# Minibinder trials against a gamma-butyrobetaine hydroxylase-like domain

This site posed a problem of mixed chemistry. Nonpolar side chains lay among arginines, an aspartate and exposed backbone, so a binder had to cover greasy surface while leaving polar groups with either water or a partner. The target was a gamma-butyrobetaine hydroxylase-like N-terminal domain-containing protein from Nitrobacteraceae, possibly just one domain of it.

Target sequence: MSVAPSKLARIDVAPARIGVSADLDALELVLDHGEQLRLPAGALRAACRCAFCVRARIDGVFPERFDGLAITGVAPIGGYAVNLAFSDGHNRGIYPWSLLRALGDE

Starting minibinder, 93 residues: MSFKEMMKEAFKEAIREFAEQNGISEEEIMKMFQEHEDLKDGLEQLFEAFKDEDYDKYKIELLGSVEEKNPKLAEILAQIFFIMMDKLEEMMN

All structures and binding changes here were computational predictions, not experimental observations.

The starting binder engaged mainly through its fourth and fifth helices. Helix 4 reached from target Cys50 and Ala51 across Ile94 to Tyr80, while helix 5 ran from target Tyr80 past Leu99 and Arg49 to the helix bearing Val54, Arg57 and Ile58. Each trial was made on the reference, the best design so far, and its edits were kept only if it ranked better.

## Trial 1: I24A, D56E, A78G

Together, I24A, D56E and A78G ranked worse than the start. Binder Ala24, in a loop, met target Leu8. In helix 4, Glu56 kept the aspartate's contacts and added a salt bridge to target Arg92. In helix 5, Gly78 gave up most of alanine's packing against target Tyr80, which also lost binder Glu67 and Ala74. Loosening around that ring may have outweighed the gains, though the edits were not separated.

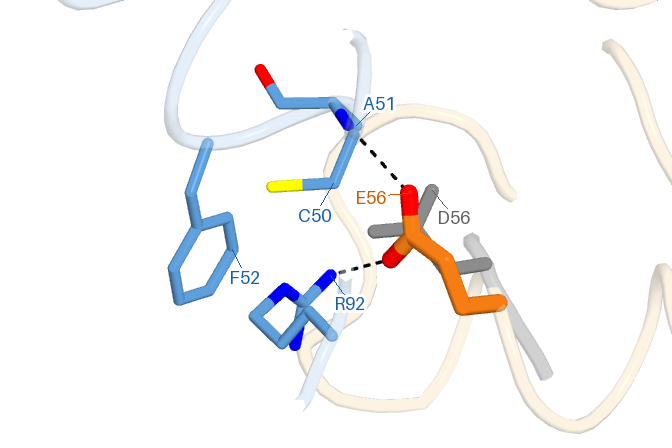
D56E, with the old side chain in gray, the new one in orange, and target Cys50, Ala51, Phe52 and Arg92 in blue. In every panel, a dashed line is a polar contact in that particular model; some don't hold up in repeat predictions, and the text doesn't count them.

## Trial 2: I60R

I60R left predicted binding about the same. At this helix 4 position, arginine lay against target Ile77 and Ile94 just as isoleucine had. Its long hydrocarbon stem probably stood in for the nonpolar side chain, with no evident benefit from the charge.

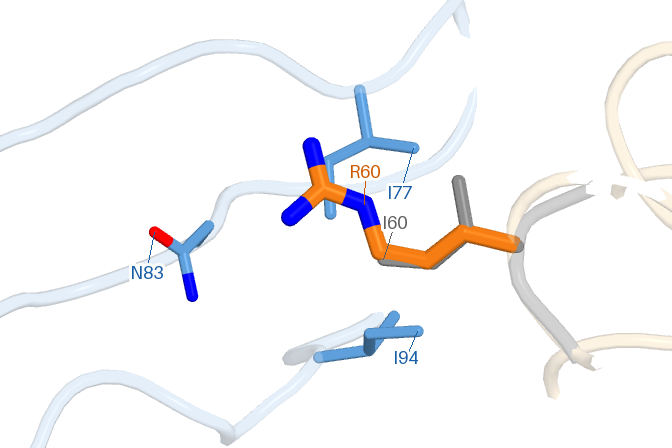
I60R beside target Ile77, Asn83 and Ile94.

## Trial 3: Q45K, G64S, Q79E

The combination of Q45K, G64S and Q79E ranked level with the reference. Binder position 45, in helix 3, had no lasting target contact in either form, and position 64, in helix 4, still only grazed target Tyr80. In helix 5, Glu79 preserved the hydrogen bond to target Ser98 and met Ile11, which binder Ile76 released. The interface was thus largely conserved.

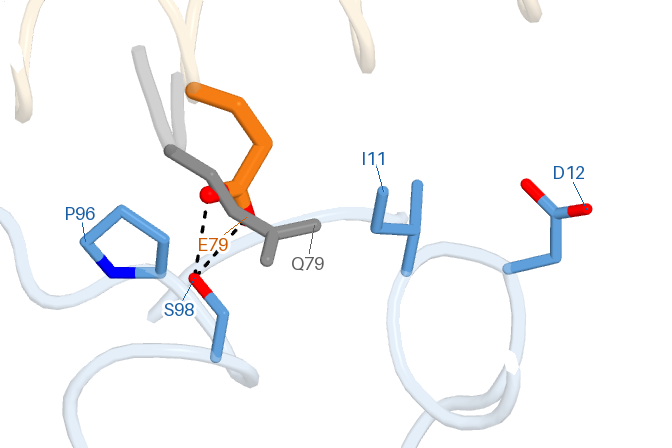
Q79E with target Ile11, Asp12, Pro96 and Ser98.

## Trial 4: K59W, L63I, I76M

With K59W, L63I and I76M, the modelled interface deteriorated. In helix 4, Ile63 still rested on target Tyr80, but Trp59 found no steady partner where lysine had brushed target Arg49 and Ile94. Met76, in helix 5, lost the contact with target Ile11. The binder shifted, making some new contacts while its Phe18 and Phe50 came away, so the cost could not be assigned to one edit.

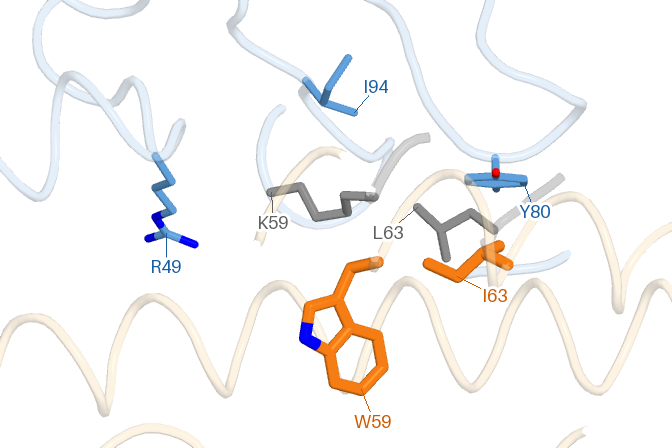
L63I and K59W near target Arg49, Tyr80 and Ile94.

## Trial 5: N22Y, D56L, Q79Y

N22Y, D56L and Q79Y produced a poorer predicted binder. Tyr22, in helix 1, gained packing against target Lys7, Leu8 and Ile11. Binder Leu56, however, traded target Cys50 and the hydrogen bond to the Ala51 backbone for contact with Arg92 and Ile94, and binder Tyr79 lost the bond to target Ser98. The added packing apparently could not repay the missing hydrogen bonds.

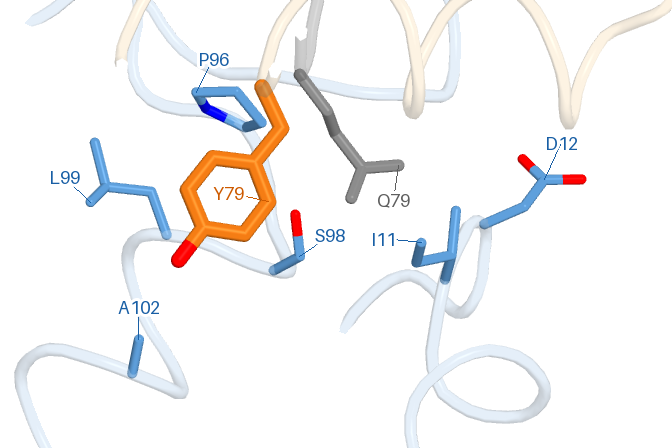
Q79Y among target Pro96, Ser98, Leu99 and Ala102.

## Trial 6: E53T, L63Y, I76V

E53T, L63Y and I76V were jointly predicted to diminish binding. Thr53, in a binder loop, kept the backbone hydrogen bond to target Arg92 and added contact with Phe52. Binder Tyr63 stayed on target Tyr80, while the shorter Val76 left target Ile11. Helix 4 also lost packing against target Ile77 and Gly78, perhaps because the bulkier tyrosine displaced its neighbours, and binder Glu75 came near the similarly charged target Asp12.

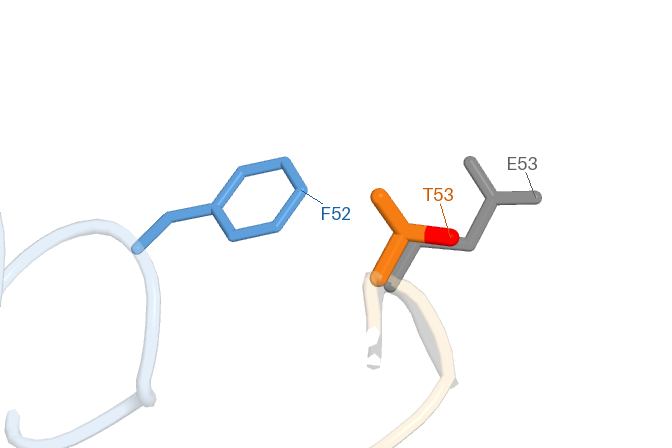
E53T next to target Phe52.

## Trial 7: D56I

On its own, D56I ranked far worse. Binder Asp56 had sat against target Cys50 and hydrogen-bonded to the Ala51 backbone. With isoleucine, the binder could not be placed reliably, so no new contacts could be read. A carboxylate suits backbone NH groups exposed at the start of a helix, and a hydrocarbon's inability to satisfy them was a plausible cause.

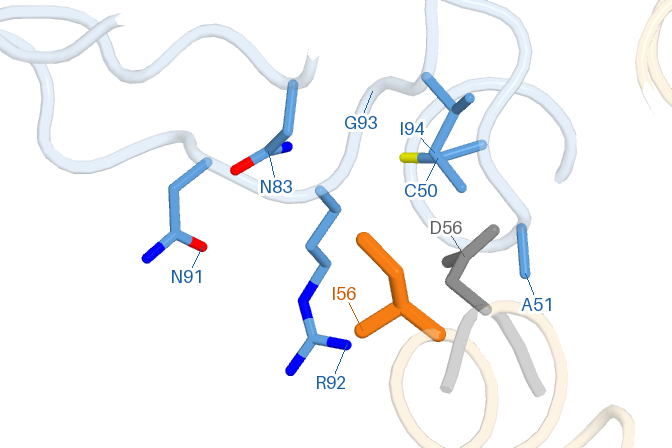
D56I with target Cys50, Ala51, Arg92 and Ile94 among the surrounding residues.

## Trial 8: F50L, K51R, E75Q

After F50L, K51R and E75Q, the ranking hardly moved. In the loop before helix 4, Leu50 replaced phenylalanine's packing on target Ala51 and Arg55 with a backbone hydrogen bond to Arg55, while binder position 51 remained peripheral. Gln75, in helix 5, kept target Tyr80 and added Ile11. Gains at target Ala9 and Arg92 may have offset helix 4's losses at target Ile77, Gly78 and Tyr80.

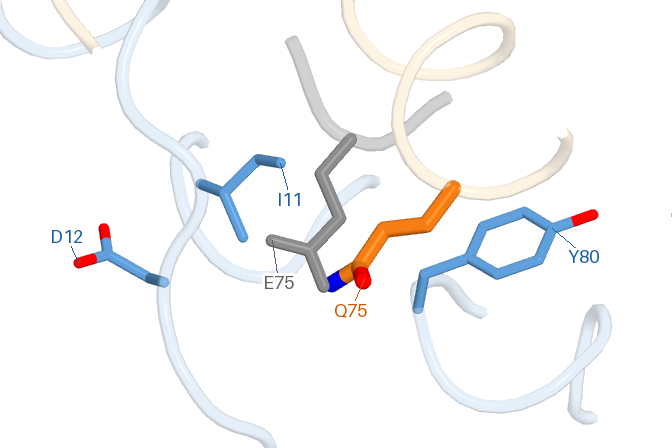
E75Q beside target Ile11, Asp12 and Tyr80.

## Trial 9: K51E

The charge reversal K51E made no clear difference to predicted binding. Like lysine, binder Glu51 only skimmed target Arg55, and no salt bridge formed. Binder Phe50 and Ile76 lost some packing, while binder Lys72 and Glu75 approached target Asp12. Merely placing an opposite charge near the arginine seemed insufficient.

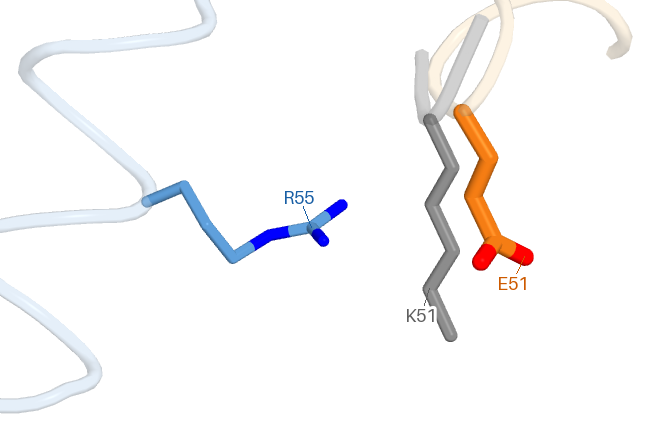
K51E near target Arg55.

## Trial 10: D56V

D56V was predicted to diminish binding sharply. No trustworthy arrangement of the complex emerged. Valine is close to aspartate in size but cannot make its side-chain hydrogen bond to the target Ala51 backbone, which suggested that polarity mattered more than bulk. Its branched shape may also have suited helix 4 poorly.

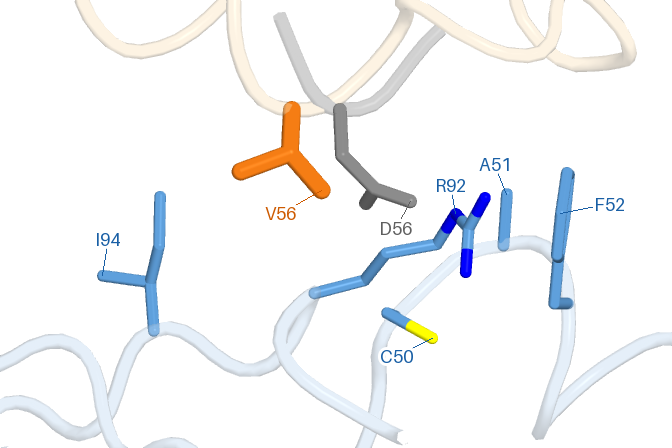
D56V with target Cys50, Ala51, Phe52, Arg92 and Ile94.

## Trial 11: Y55R

The modelled interface deteriorated with Y55R. Binder Tyr55, in helix 4, had covered target Ala51, whereas the new arginine stood close to the target's own Arg55. Binder Asp52 gained a salt bridge to that target residue and nearby packing, but binder Phe18 and Phe50 lost their contacts. Repulsion between the arginines probably contributed to the rearrangement.

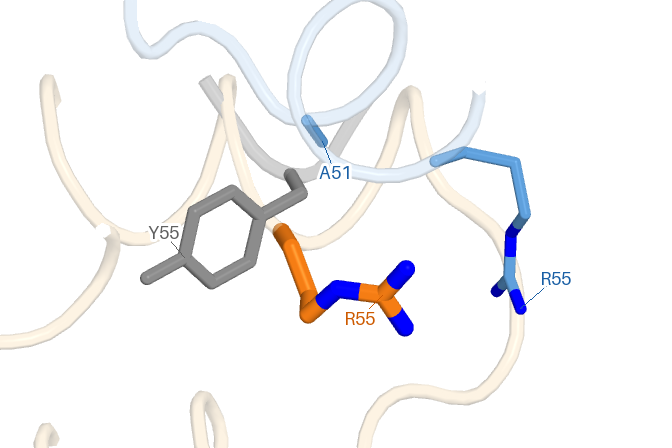
Binder edit Y55R beside target Ala51 and Arg55.

## Trial 12: I24L, A78W, Q79L

The design carrying I24L, A78W and Q79L ranked worse. Binder Leu24 had no stable partner. Binder Trp78 reached target Ile77 and Ile94 and hydrogen-bonded to Tyr80, but binder Ile60, Leu63 and Glu67 all lost packing in that area, as though the large ring had crowded out helix 4. Binder Leu79 also exchanged the bond to target Ser98 for contact with Ile11, another possible cost.

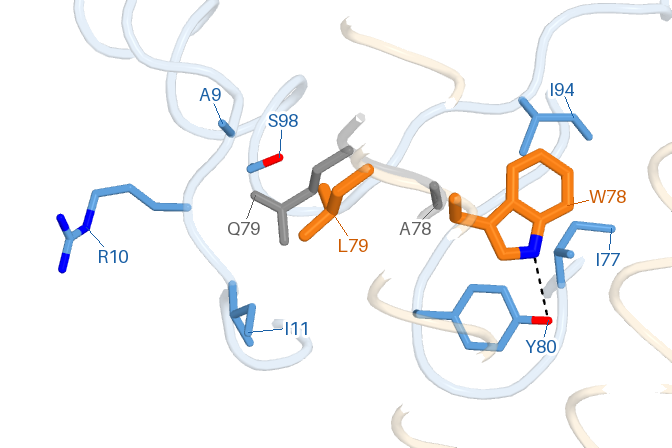
Q79L and A78W with target Ile11, Ile77, Tyr80, Ile94 and Ser98.

## Trial 13: E89I

E89I was predicted to boost binding, and this design became the reference. In helix 5, Ile89 kept glutamate's packing on target Val54 and Arg57 while giving up the salt bridge to Arg57. Exposed ion pairs compete with water, so a nonpolar side chain may have better suited the valine and the arginine's stem. Farther away, binder Asn22 met target Leu8, binder Phe18 and Ile76 left target Ile11, and target Asp12 paired with binder Lys72 while lying close to binder Glu75.

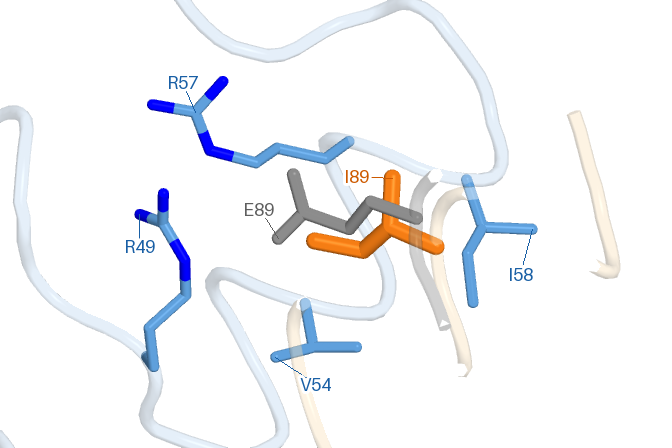
E89I among target Arg49, Val54, Arg57 and Ile58.

## Trial 14: E67Y

E67Y gave a far poorer predicted binder than the new reference. Glu67, in helix 4, had lain against target Gly78 and Tyr80 and hydrogen-bonded to the Gly79 backbone. Tyrosine touched target Gly79 and Tyr80 without that bond, and contacts at target Leu8, Asp12 and Ile77 also lapsed. This glycine loop appeared to favor a partner for its backbone over aromatic cover.

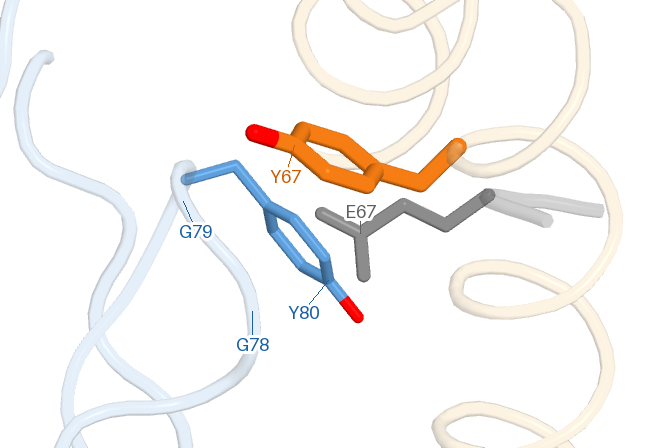
E67Y alongside target Gly78, Gly79 and Tyr80.

## Trial 15: E75S

With E75S the modelled interface improved, and the edit joined E89I in the reference. Binder Glu75 had leaned on target Tyr80 but held its negative charge near Asp12. Serine instead hydrogen-bonded to the backbone of target Ile11, and binder Gln79 gained contact with target Pro96. Relief of repulsion and the new bond could both have helped.

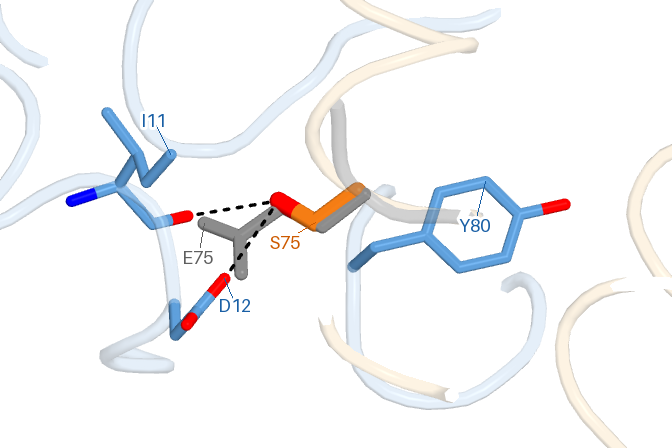
E75S with target Ile11, Asp12 and Tyr80.

## Trial 16: I24K, M85V, L88A

I24K, M85V and L88A together ranked far worse. In this reference, binder Ile24 rested on target Leu8 and binder Leu88 on target Ile58, and neither replacement kept its contact. Binder Val85 still reached target Arg49 and Val54, but binder Ile89 lost Val54. Shortening these helix 5 side chains probably thinned the cover over the target helix, although the loop edit could have shared the blame.

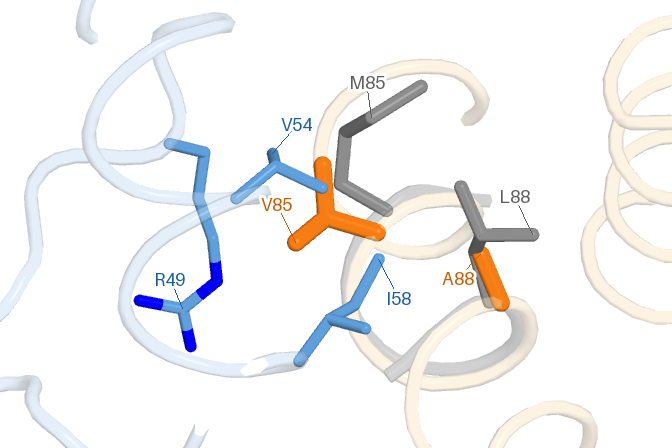
M85V and L88A near target Arg49, Val54 and Ile58.

## Trial 17: F82M

F82M ranked about the same as the reference and was not kept. In helix 5, methionine retained phenylalanine's contacts with target Arg49 and Leu99 and added Pro96, suggesting that an aromatic ring was unnecessary. Binder Leu88 left target Ile58, and binder Asp56 lost a salt bridge to target Arg92 that the reference had by then acquired, with no evident net penalty.

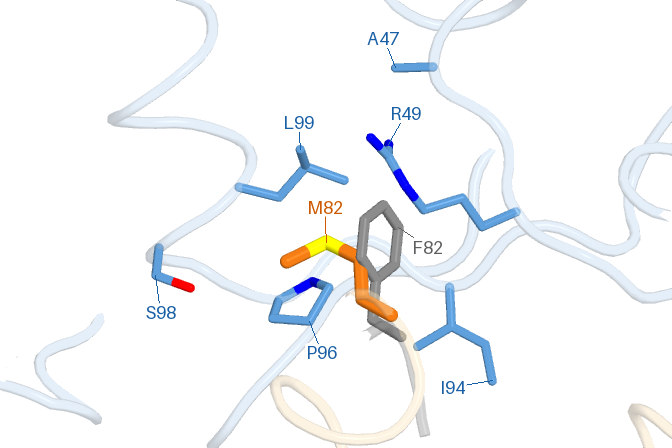
F82M among target Ala47, Arg49, Pro96 and Leu99.

## Trial 18: D56N

The modelled interface deteriorated severely with D56N. Binder Asn56 hydrogen-bonded to the backbone of target Arg92 but lost aspartate's interactions with target Cys50, the Ala51 backbone and the Arg92 charge. Because the two side chains have nearly the same shape, this pointed to the carboxylate itself. The salt bridge had seemed dispensable in trial 17, making the bond to Ala51 the likelier key.

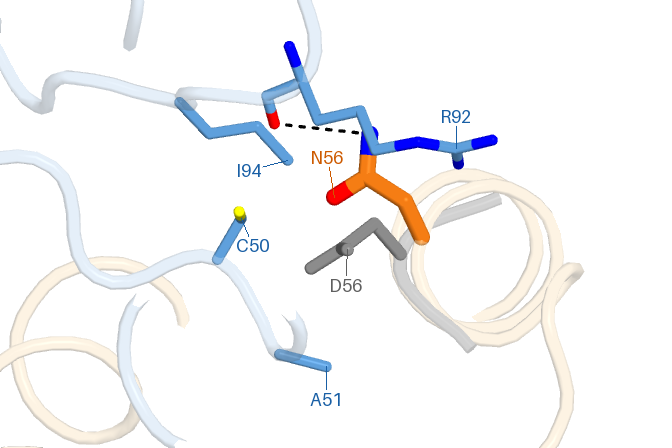
D56N with target Cys50, Ala51, Arg92 and Ile94.

## Trial 19: K51Y, K72E, A78V

K51Y, K72E and A78V made a better predicted binder, and all were kept. Binder Tyr51 settled against target Arg55, which lysine had only brushed. Binder Val78 held target Tyr80 and extended to Pro96, while binder Lys59 gained target Ile94. In helix 5, Glu72 gave up the salt bridge to target Asp12. Added packing plausibly outweighed this loss and others at binder Asp56 and Gln79, but no single edit could be credited.

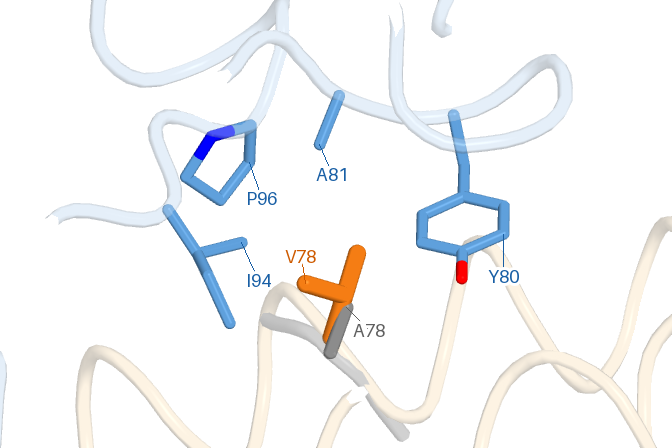
A78V beside target Tyr80, Ala81, Ile94 and Pro96.

## The resulting design

The best design overall came from trial 19 and carried K51Y, K72E, E75S, A78V and E89I. It ranked far better than the start, and its interface was predicted with confidence.

Final sequence: MSFKEMMKEAFKEAIREFAEQNGISEEEIMKMFQEHEDLKDGLEQLFEAFYDEDYDKYKIELLGSVEEKNPELASILVQIFFIMMDKLIEMMN

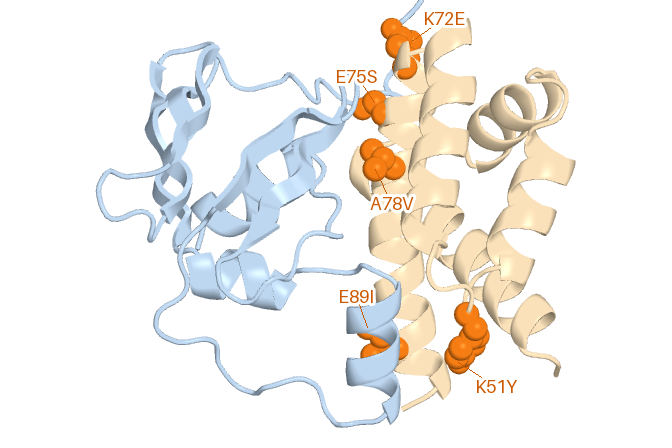
The whole final complex, with the target in pale blue, the binder in pale orange and side chains that differ from the start as orange spheres.

## What this target wants from a binder

The predictions favored acidic side chains that hydrogen-bond to the target backbone: binder Asp56 at target Ala51, and binder Glu67 at target Gly79. Every lone replacement of either ranked far worse, even asparagine at 56, although only tyrosine was tried at 67.

Around these anchors, they favored nonpolar cover. Binder Met85, Leu88, Ile89 and Met92 lined the target's Val54, Arg57 and Ile58, while binder Phe50, Tyr51 and Tyr55 gathered around target Ala51 and Arg55. Binder Leu63, Ala74 and Val78 met target Tyr80. A modest side chain seemed best at binder position 78, since glycine and tryptophan each appeared in poorer combinations. Binder Ile60 and Phe82 tolerated replacements that preserved their packing.

Among the remaining polar positions, the predictions favored a small, neutral serine at binder position 75 and appeared to prefer glutamine or glutamate at 79 as a partner for target Ser98. They argued against a positive charge at binder position 55, a negative one at 75, and trading the anchoring hydrogen bonds for hydrophobic bulk.